# Redesigning a nanobody against a Staphylococcus helix-turn-helix regulator

The target, a helix-turn-helix transcriptional regulator from Staphylococcus (possibly just one domain): MEVKRLTVMKILAQKKWSIKYLSKVVPMNYIYLVNILNKKSNPSEVMAYKIADALEVEIEDIFEFELKEV

The starting nanobody: QVQLVESGGGLVQPGGSLRLSCAASGFTSGIDIMAWFRQAPGKEREGVSWLYIRRGTTTYVDSVKDRFTISRHNANNTVYLQMNMLKPEDTAIYYCAAFVISLEGGKFILYLYWGQGTQVTVSS

A model of the two together, with the target as the first chain:
């Protein structure tokens, strides 16, 4: 649901990438990506994985999860 | 029906080795993380090692780094924990765990499934 914005910004800084460049690497619409990072939109599951792949991290590294024991 | 079955526990002398296995079955949506946890007598259950299936990333708690290796056999949905240079402090019940990611109502849910556990005893 909620993106870990600070974590994403740290990764982008380490890679020396802009948000615009990330949108090209995913790829995805730039405005949609900005809205996700500002917590105004939630990505689909597929899109969340694509963002994590572009950043070369696990989805758990950049999105909040609710834990449920079965 | 979802099932995690651990095997390979036992009694071993300090410095010895064991390999634990975890066979997963019944998971229809796929498993996102396979992990090993352990619980020593009188202590809380603690994470030991994680295998992130999609990217193949592995992580370990500091106390087992360079001694334990988590791995996976792609052909049979089996995850292993190779435990080398075992110490009395490693004595615990070891549990296999599986994490399954779901997106529900716009939020990510991480479902956690447990095996029954296998005893590892490191004693002289």

The site includes the target's helical Glu45, Tyr49, Asp53 and Glu60, its loop residues Glu58 and Phe65, and a strand from Glu66 to Glu69. The binder's CDR2 faces the acidic patch around Glu58, while CDR3 pairs with the strand through backbone hydrogen bonds. Numbering is sequential along each chain, with no antibody scheme.

All structures and binding outcomes here are computed, and none has been tested experimentally. Each design is built from and compared with the reference, the best so far, initially the starting nanobody.

## Design 1: R54N, K107W, L112N

What happens when two basic side chains and a leucine are replaced?

Prediction: A large loss, with no reliable pose. In the reference, binder Arg54 and Lys107 form salt bridges with target Asp53 and Glu66, and binder Leu112 rests on target Leu67 and Glu69. Removing positive charge may be costly on this acidic surface.

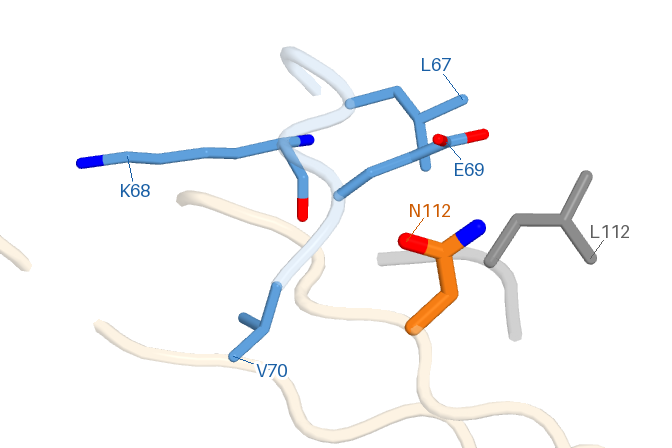
L112N beside target Leu67 to Val70, with the old side chain gray, the new orange and target residues blue. These views use one predicted model apiece and draw its polar contacts as dashes; the text goes by what most predictions agree on, which may be fewer bonds.

## Design 2: Y52K, T57V, F108Y

How do these changes to CDR2 and CDR3 fare?

Prediction: A loss. Binder Lys52 adds a salt bridge to target Asp61, but Val57, lacking a hydroxyl, drops the hydrogen bond to target Glu58. Binder Tyr108 leaves target Ile59 and Phe63 and hydrogen-bonds to the backbone of Pro43 and Ser44, perhaps a poor trade for hydrophobic contact.

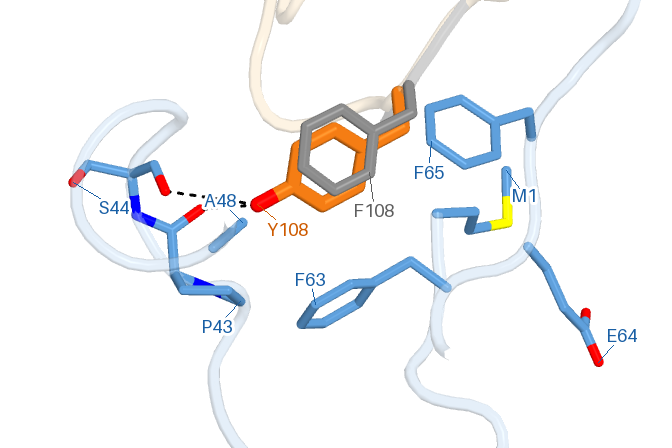
F108Y with target Pro43, Ser44, Phe63 and Phe65.

## Design 3: Y52R, F99Y, I101A

What about arginine in CDR2, with two CDR3 replacements?

Prediction: This is a loss too. Binder Arg52 pairs with target Glu60, but binder Arg55 and Thr57 lose their salt bridge and hydrogen bond to target Glu58, possibly outweighing it. Binder Tyr99 still only grazes target Leu67, and Ala101 still meets target Phe65.

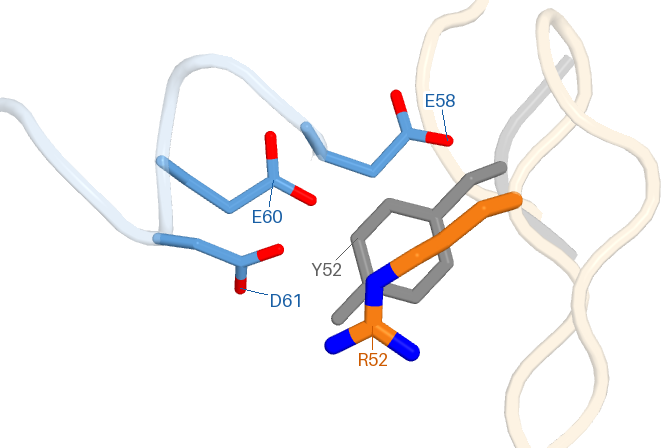
Y52R near target Glu58, Glu60 and Asp61.

## Design 4: L103P, L110E, Y113A

How does CDR3 respond to proline, glutamate and alanine?

Prediction: The loss is large, and the pose uncertain. Binder Leu103 and Tyr113 normally touch target Glu45 and Val70, respectively. Binder Leu110 lies against target Phe65 and Leu67, oily neighbours that probably suit a charge poorly.

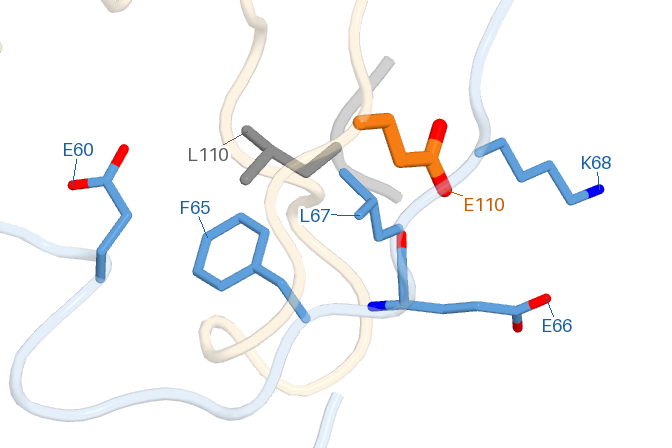
L110E laid onto the reference's pose, near target Phe65 and Leu67.

## Design 5: R55T, G106V, F108W

What follows from shortening one side chain and enlarging two?

Prediction: A large loss, without a dependable pose. Threonine cannot reproduce binder Arg55's salt bridges to target Asp53 and Glu58. Binder Val106 and Trp108 add bulk near target Met1, where room may be limited.

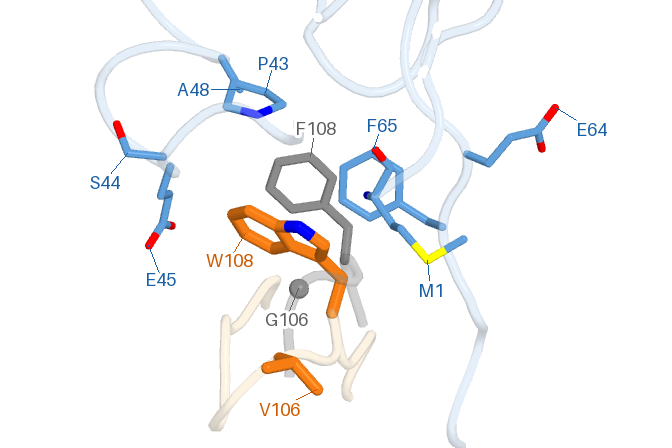
F108W and G106V laid onto the reference's pose, near target Met1, Ala48 and Phe65.

## Design 6: I33F, L103A, Y113F

Do these nonpolar replacements in CDR1 and CDR3 matter?

Prediction: They bring a loss. The three positions keep their target partners, Glu60, Glu45 and Val70. Elsewhere, binder Tyr52 gains a hydrogen bond, Lys107 loses its salt bridge, and Phe108 trades target Ile59 for Pro43 and Ser44. No clear cause emerges.

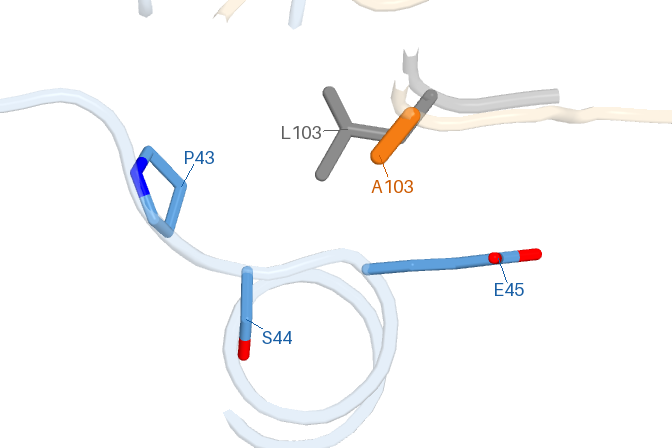
L103A beside target Pro43, Ser44 and Glu45.

## Design 7: L103M, F108L, L112G

What does CDR3 make of methionine, leucine and glycine?

Prediction: A gain, and all three replacements enter the new reference. Binder Met103 reaches target Met1 as well as Glu45. The smaller Leu108 releases target Ala48 and Phe63 but keeps Met1, Ile59 and Phe65. Binder Gly112 gives up side-chain packing yet retains backbone bonds to target Lys68 and Val70. Binder Lys107's salt bridge also goes, so fit may matter more than the amount of contact.

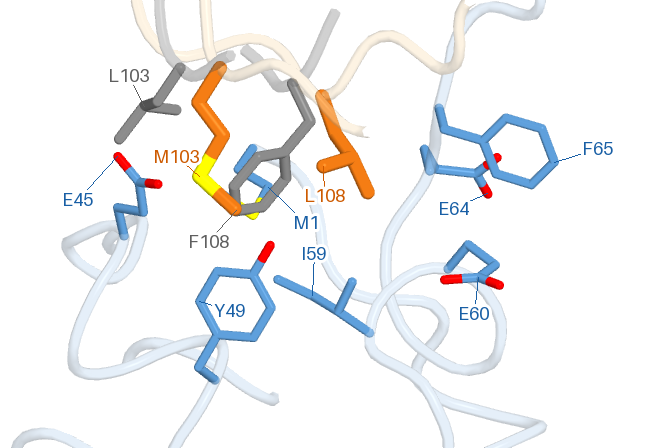
F108L and L103M with target Met1, Glu45, Ile59 and Phe65.

## Design 8: R55G, M103N, G112L

How does restoring Leu112 fare with two other replacements?

Prediction: A large loss follows, and the pose is unresolved. Glycine removes the binder's salt bridge from position 55 to target Glu58. Asparagine is shorter and more polar than binder Met103, and may fit target Met1 poorly.

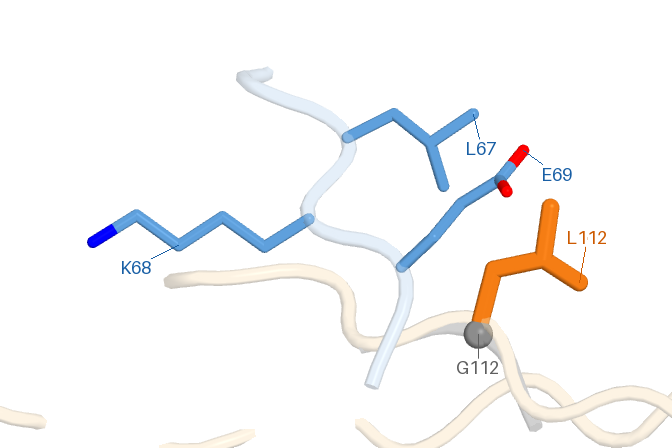
G112L laid onto the reference's pose, beside target Leu67, Lys68 and Glu69.

## Design 9: Y52E, R54N, G112L

And if Leu112 returns with a more negative CDR2?

Prediction: Again the loss is large, with no trustworthy pose. Binder Glu52 would face target Glu58, while Asn54 forfeits the salt bridge to target Asp53. Charge mismatch is a plausible explanation.

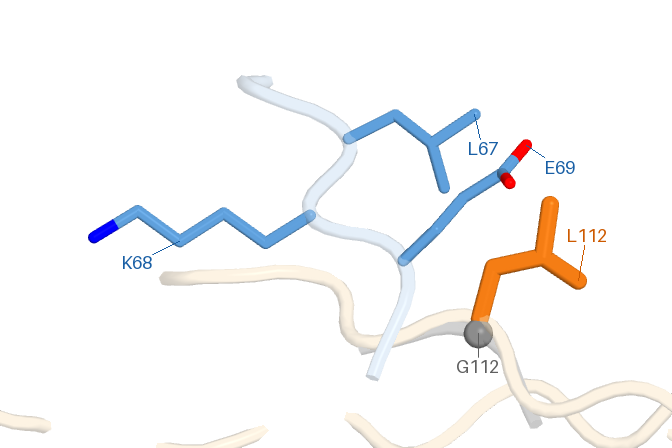
G112L on the reference's pose, with target Leu67 to Glu69.

## Design 10: F99I, I101M, L110M

How interchangeable are CDR3's hydrophobic side chains?

Prediction: These swaps give a large loss. Binder position 99 loses its hold on target Leu67, while Met101 settles against target Ile59 and Met110 keeps leucine's contacts. Such modest changes do not explain so steep a drop.

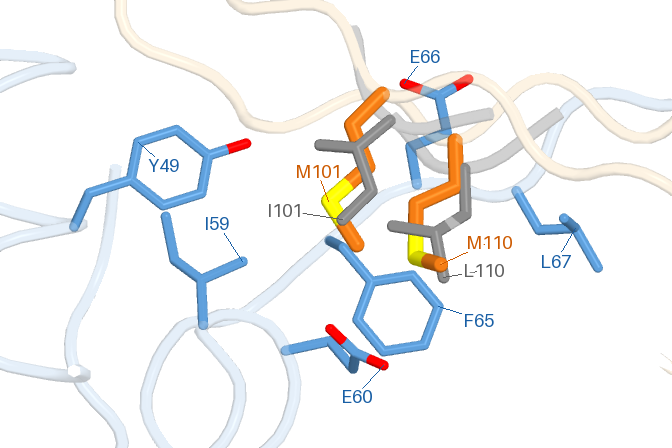
L110M and I101M near target Ile59, Glu60, Phe65 and Leu67.

## Design 11: Y52R, I101F, L108F

What do an arginine and two phenylalanines do?

Prediction: The result is a loss. Binder Arg52 forms a salt bridge with target Glu60, Phe101 covers target Ile59, Glu60 and Phe65, and Phe108 regains target Phe63. Contacts increase, though two rings may crowd one patch.

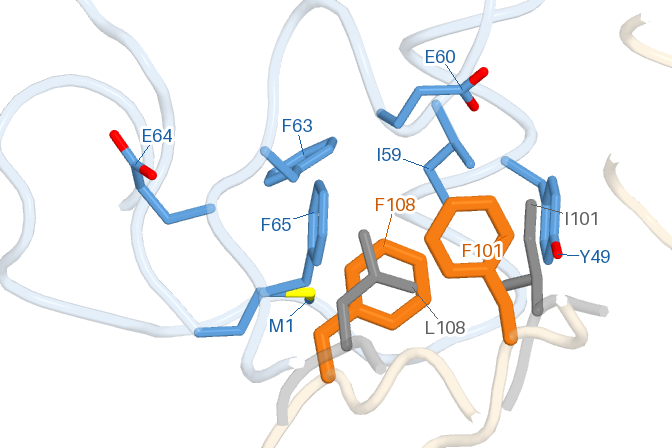
L108F and I101F around target Ile59, Phe63 and Phe65.

## Design 12: I109Q, L110T, Y113L

How do replacements along the binder's CDR3 strand turn out?

Prediction: As a large loss, with no convincing pose. Binder Ile109 and Tyr113 had rested on target Lys68 and Val70, respectively. Short, polar Thr110 probably covers target Phe65 less well than leucine.

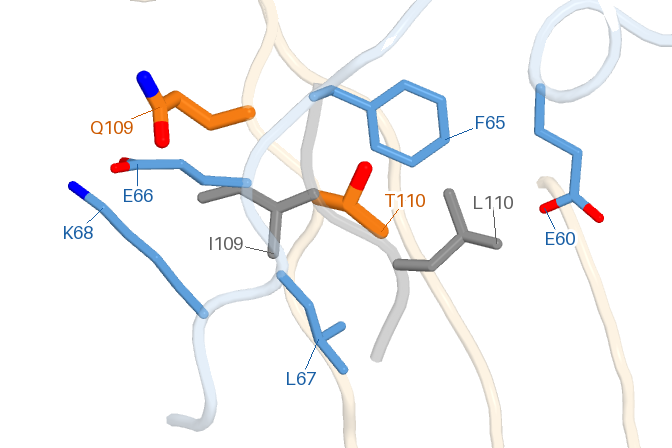
L110T and I109Q laid onto the reference's pose, along target Phe65 to Lys68.

## Design 13: Y52H, L108F, G112L

What if histidine accompanies two returns to starting residues?

Prediction: A loss. Binder His52 hydrogen-bonds to target Glu60, Phe108 spreads onto target Glu45, Ala48 and Phe63, and Leu112 recovers target Leu67 and Glu69. Binder Phe99 lets go of Leu67. The result suggests that the smaller residues at 108 or 112 fit better, without separating their effects from histidine's.

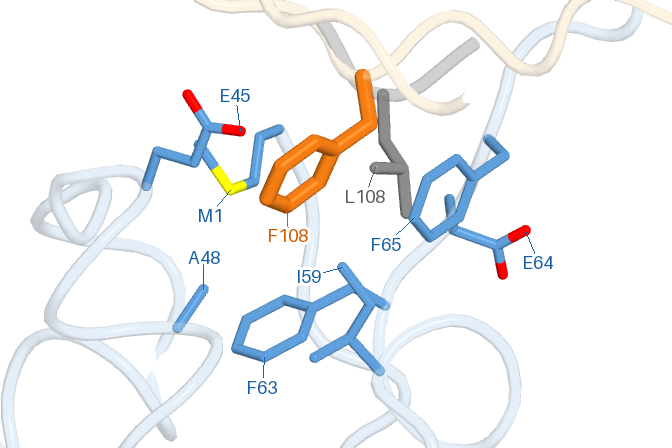
L108F among target Met1, Glu45, Ala48, Phe63 and Phe65.

## Design 14: F99M, I101F, Y111K

What comes of rearranging CDR3's aromatic residues?

Prediction: The design suffers a large loss. Binder Met99 loses target Leu67, and Lys111 keeps target Val70 but leaves Lys68, perhaps through like-charge repulsion. Binder Phe101's broader packing and new salt bridges from Glu104 and Lys107 do not compensate.

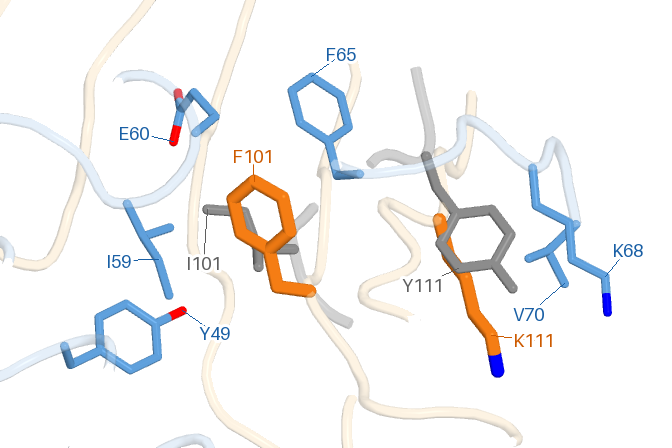
I101F and Y111K with target Ile59, Phe65, Lys68 and Val70.

## Design 15: I33R, R54V, I109L

Can an arginine move from CDR2 to CDR1, alongside a conservative CDR3 swap?

Prediction: A large loss leaves the pose in doubt. Binder Ile33 had only brushed target Glu60, and Ile109 lay on target Lys68. Valine cannot replace binder Arg54's salt bridge to target Asp53, so where the charge sits may matter.

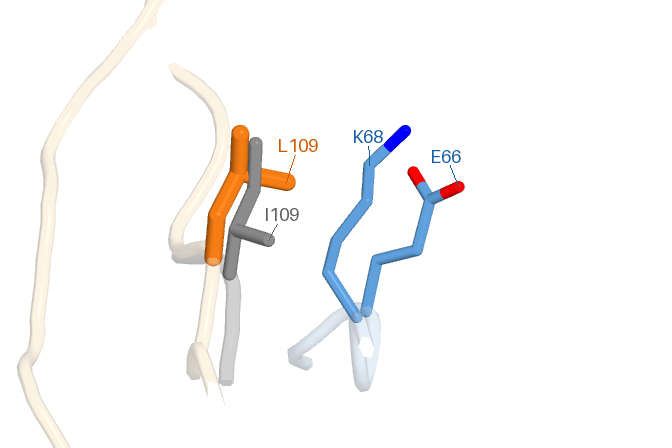
I109L beside target Glu66 and Lys68.

## Design 16: I33F, Y52E, R55K

How do phenylalanine, glutamate and lysine fare in CDR1 and CDR2?

Prediction: They produce a large loss and no settled pose. Binder Phe33 adds bulk near target Glu60, and Glu52 again puts an acid among acids. Binder Lys55 stays positive but may not reproduce arginine's fit against target Glu56 and Glu58.

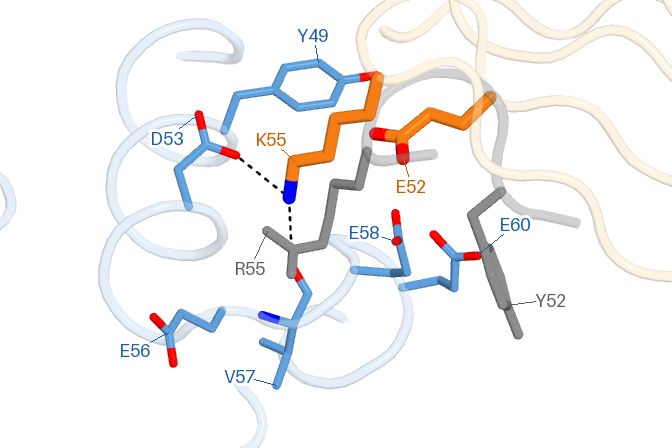
R55K and Y52E near target Asp53, Glu56, Glu58 and Glu60.

## Design 17: Y52Q, F99W, L108M

What do glutamine, tryptophan and methionine bring?

Prediction: This combination is a gain and becomes the reference. Binder Gln52 hydrogen-bonds to target Glu60 and Asp61. Flexible Met108 keeps leucine's contacts and adds target Phe63 without a ring's bulk, while Trp99 only skims target Leu67. Binder Arg55 swaps its salt bridge with target Glu58 for a hydrogen bond to that residue's backbone. No single replacement can take the credit.

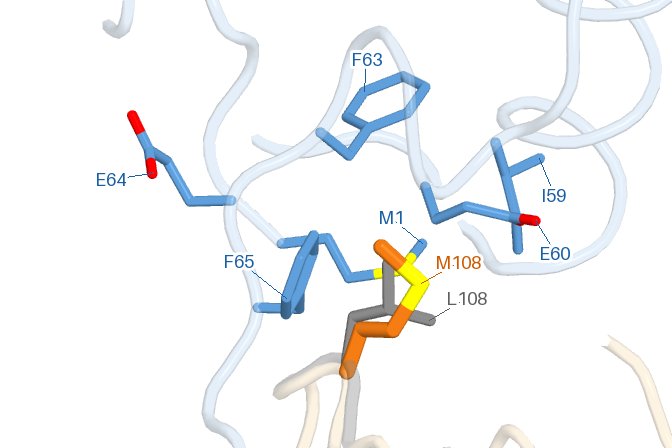
L108M with target Met1, Ile59, Phe63 and Phe65.

## What this target wants from a binder

Design 17 is the best overall, carrying Y52Q, F99W, L103M, L108M and L112G. It represents a large predicted gain over the start, with moderate confidence in its modelled interface.

Its sequence: QVQLVESGGGLVQPGGSLRLSCAASGFTSGIDIMAWFRQAPGKEREGVSWLQIRRGTTTYVDSVKDRFTISRHNANNTVYLQMNMLKPEDTAIYYCAAWVISMEGGKMILYGYWGQGTQVTVSS

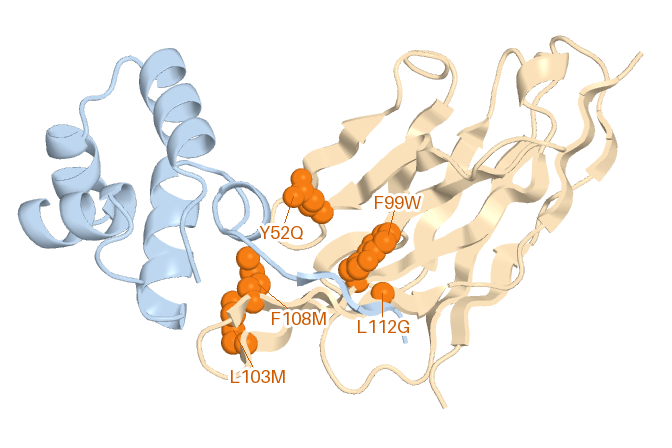
The final complex, with the target pale blue, the binder pale orange and changed side chains as orange spheres.

Because replacements came in threes, these preferences are inferences. At the acidic patch, the predictions favor keeping binder Arg54 and Arg55, which finish paired with target Glu58 and Asp53, respectively. They favor neutral, hydrogen-bonding glutamine at binder position 52; designs with lysine, arginine, histidine and especially glutamate there all lose ground.

Around target Met1, Ile59, Phe63 and Phe65, they favor nonaromatic hydrophobic side chains: methionine at binder position 103, and methionine or leucine at 108. Along the target's strand, they favor backbone pairing through binder positions 108, 110 and 112, with Leu110 retained and glycine sufficient at 112. Binder Ile109, Tyr111 and Tyr113 cover target Lys68 and Val70, and position 99 appears to prefer an aromatic ring.

The predictions discourage removing the CDR2 arginines, replacing Leu110, placing rings at 101 or 108, and assuming that more contacts make a better design.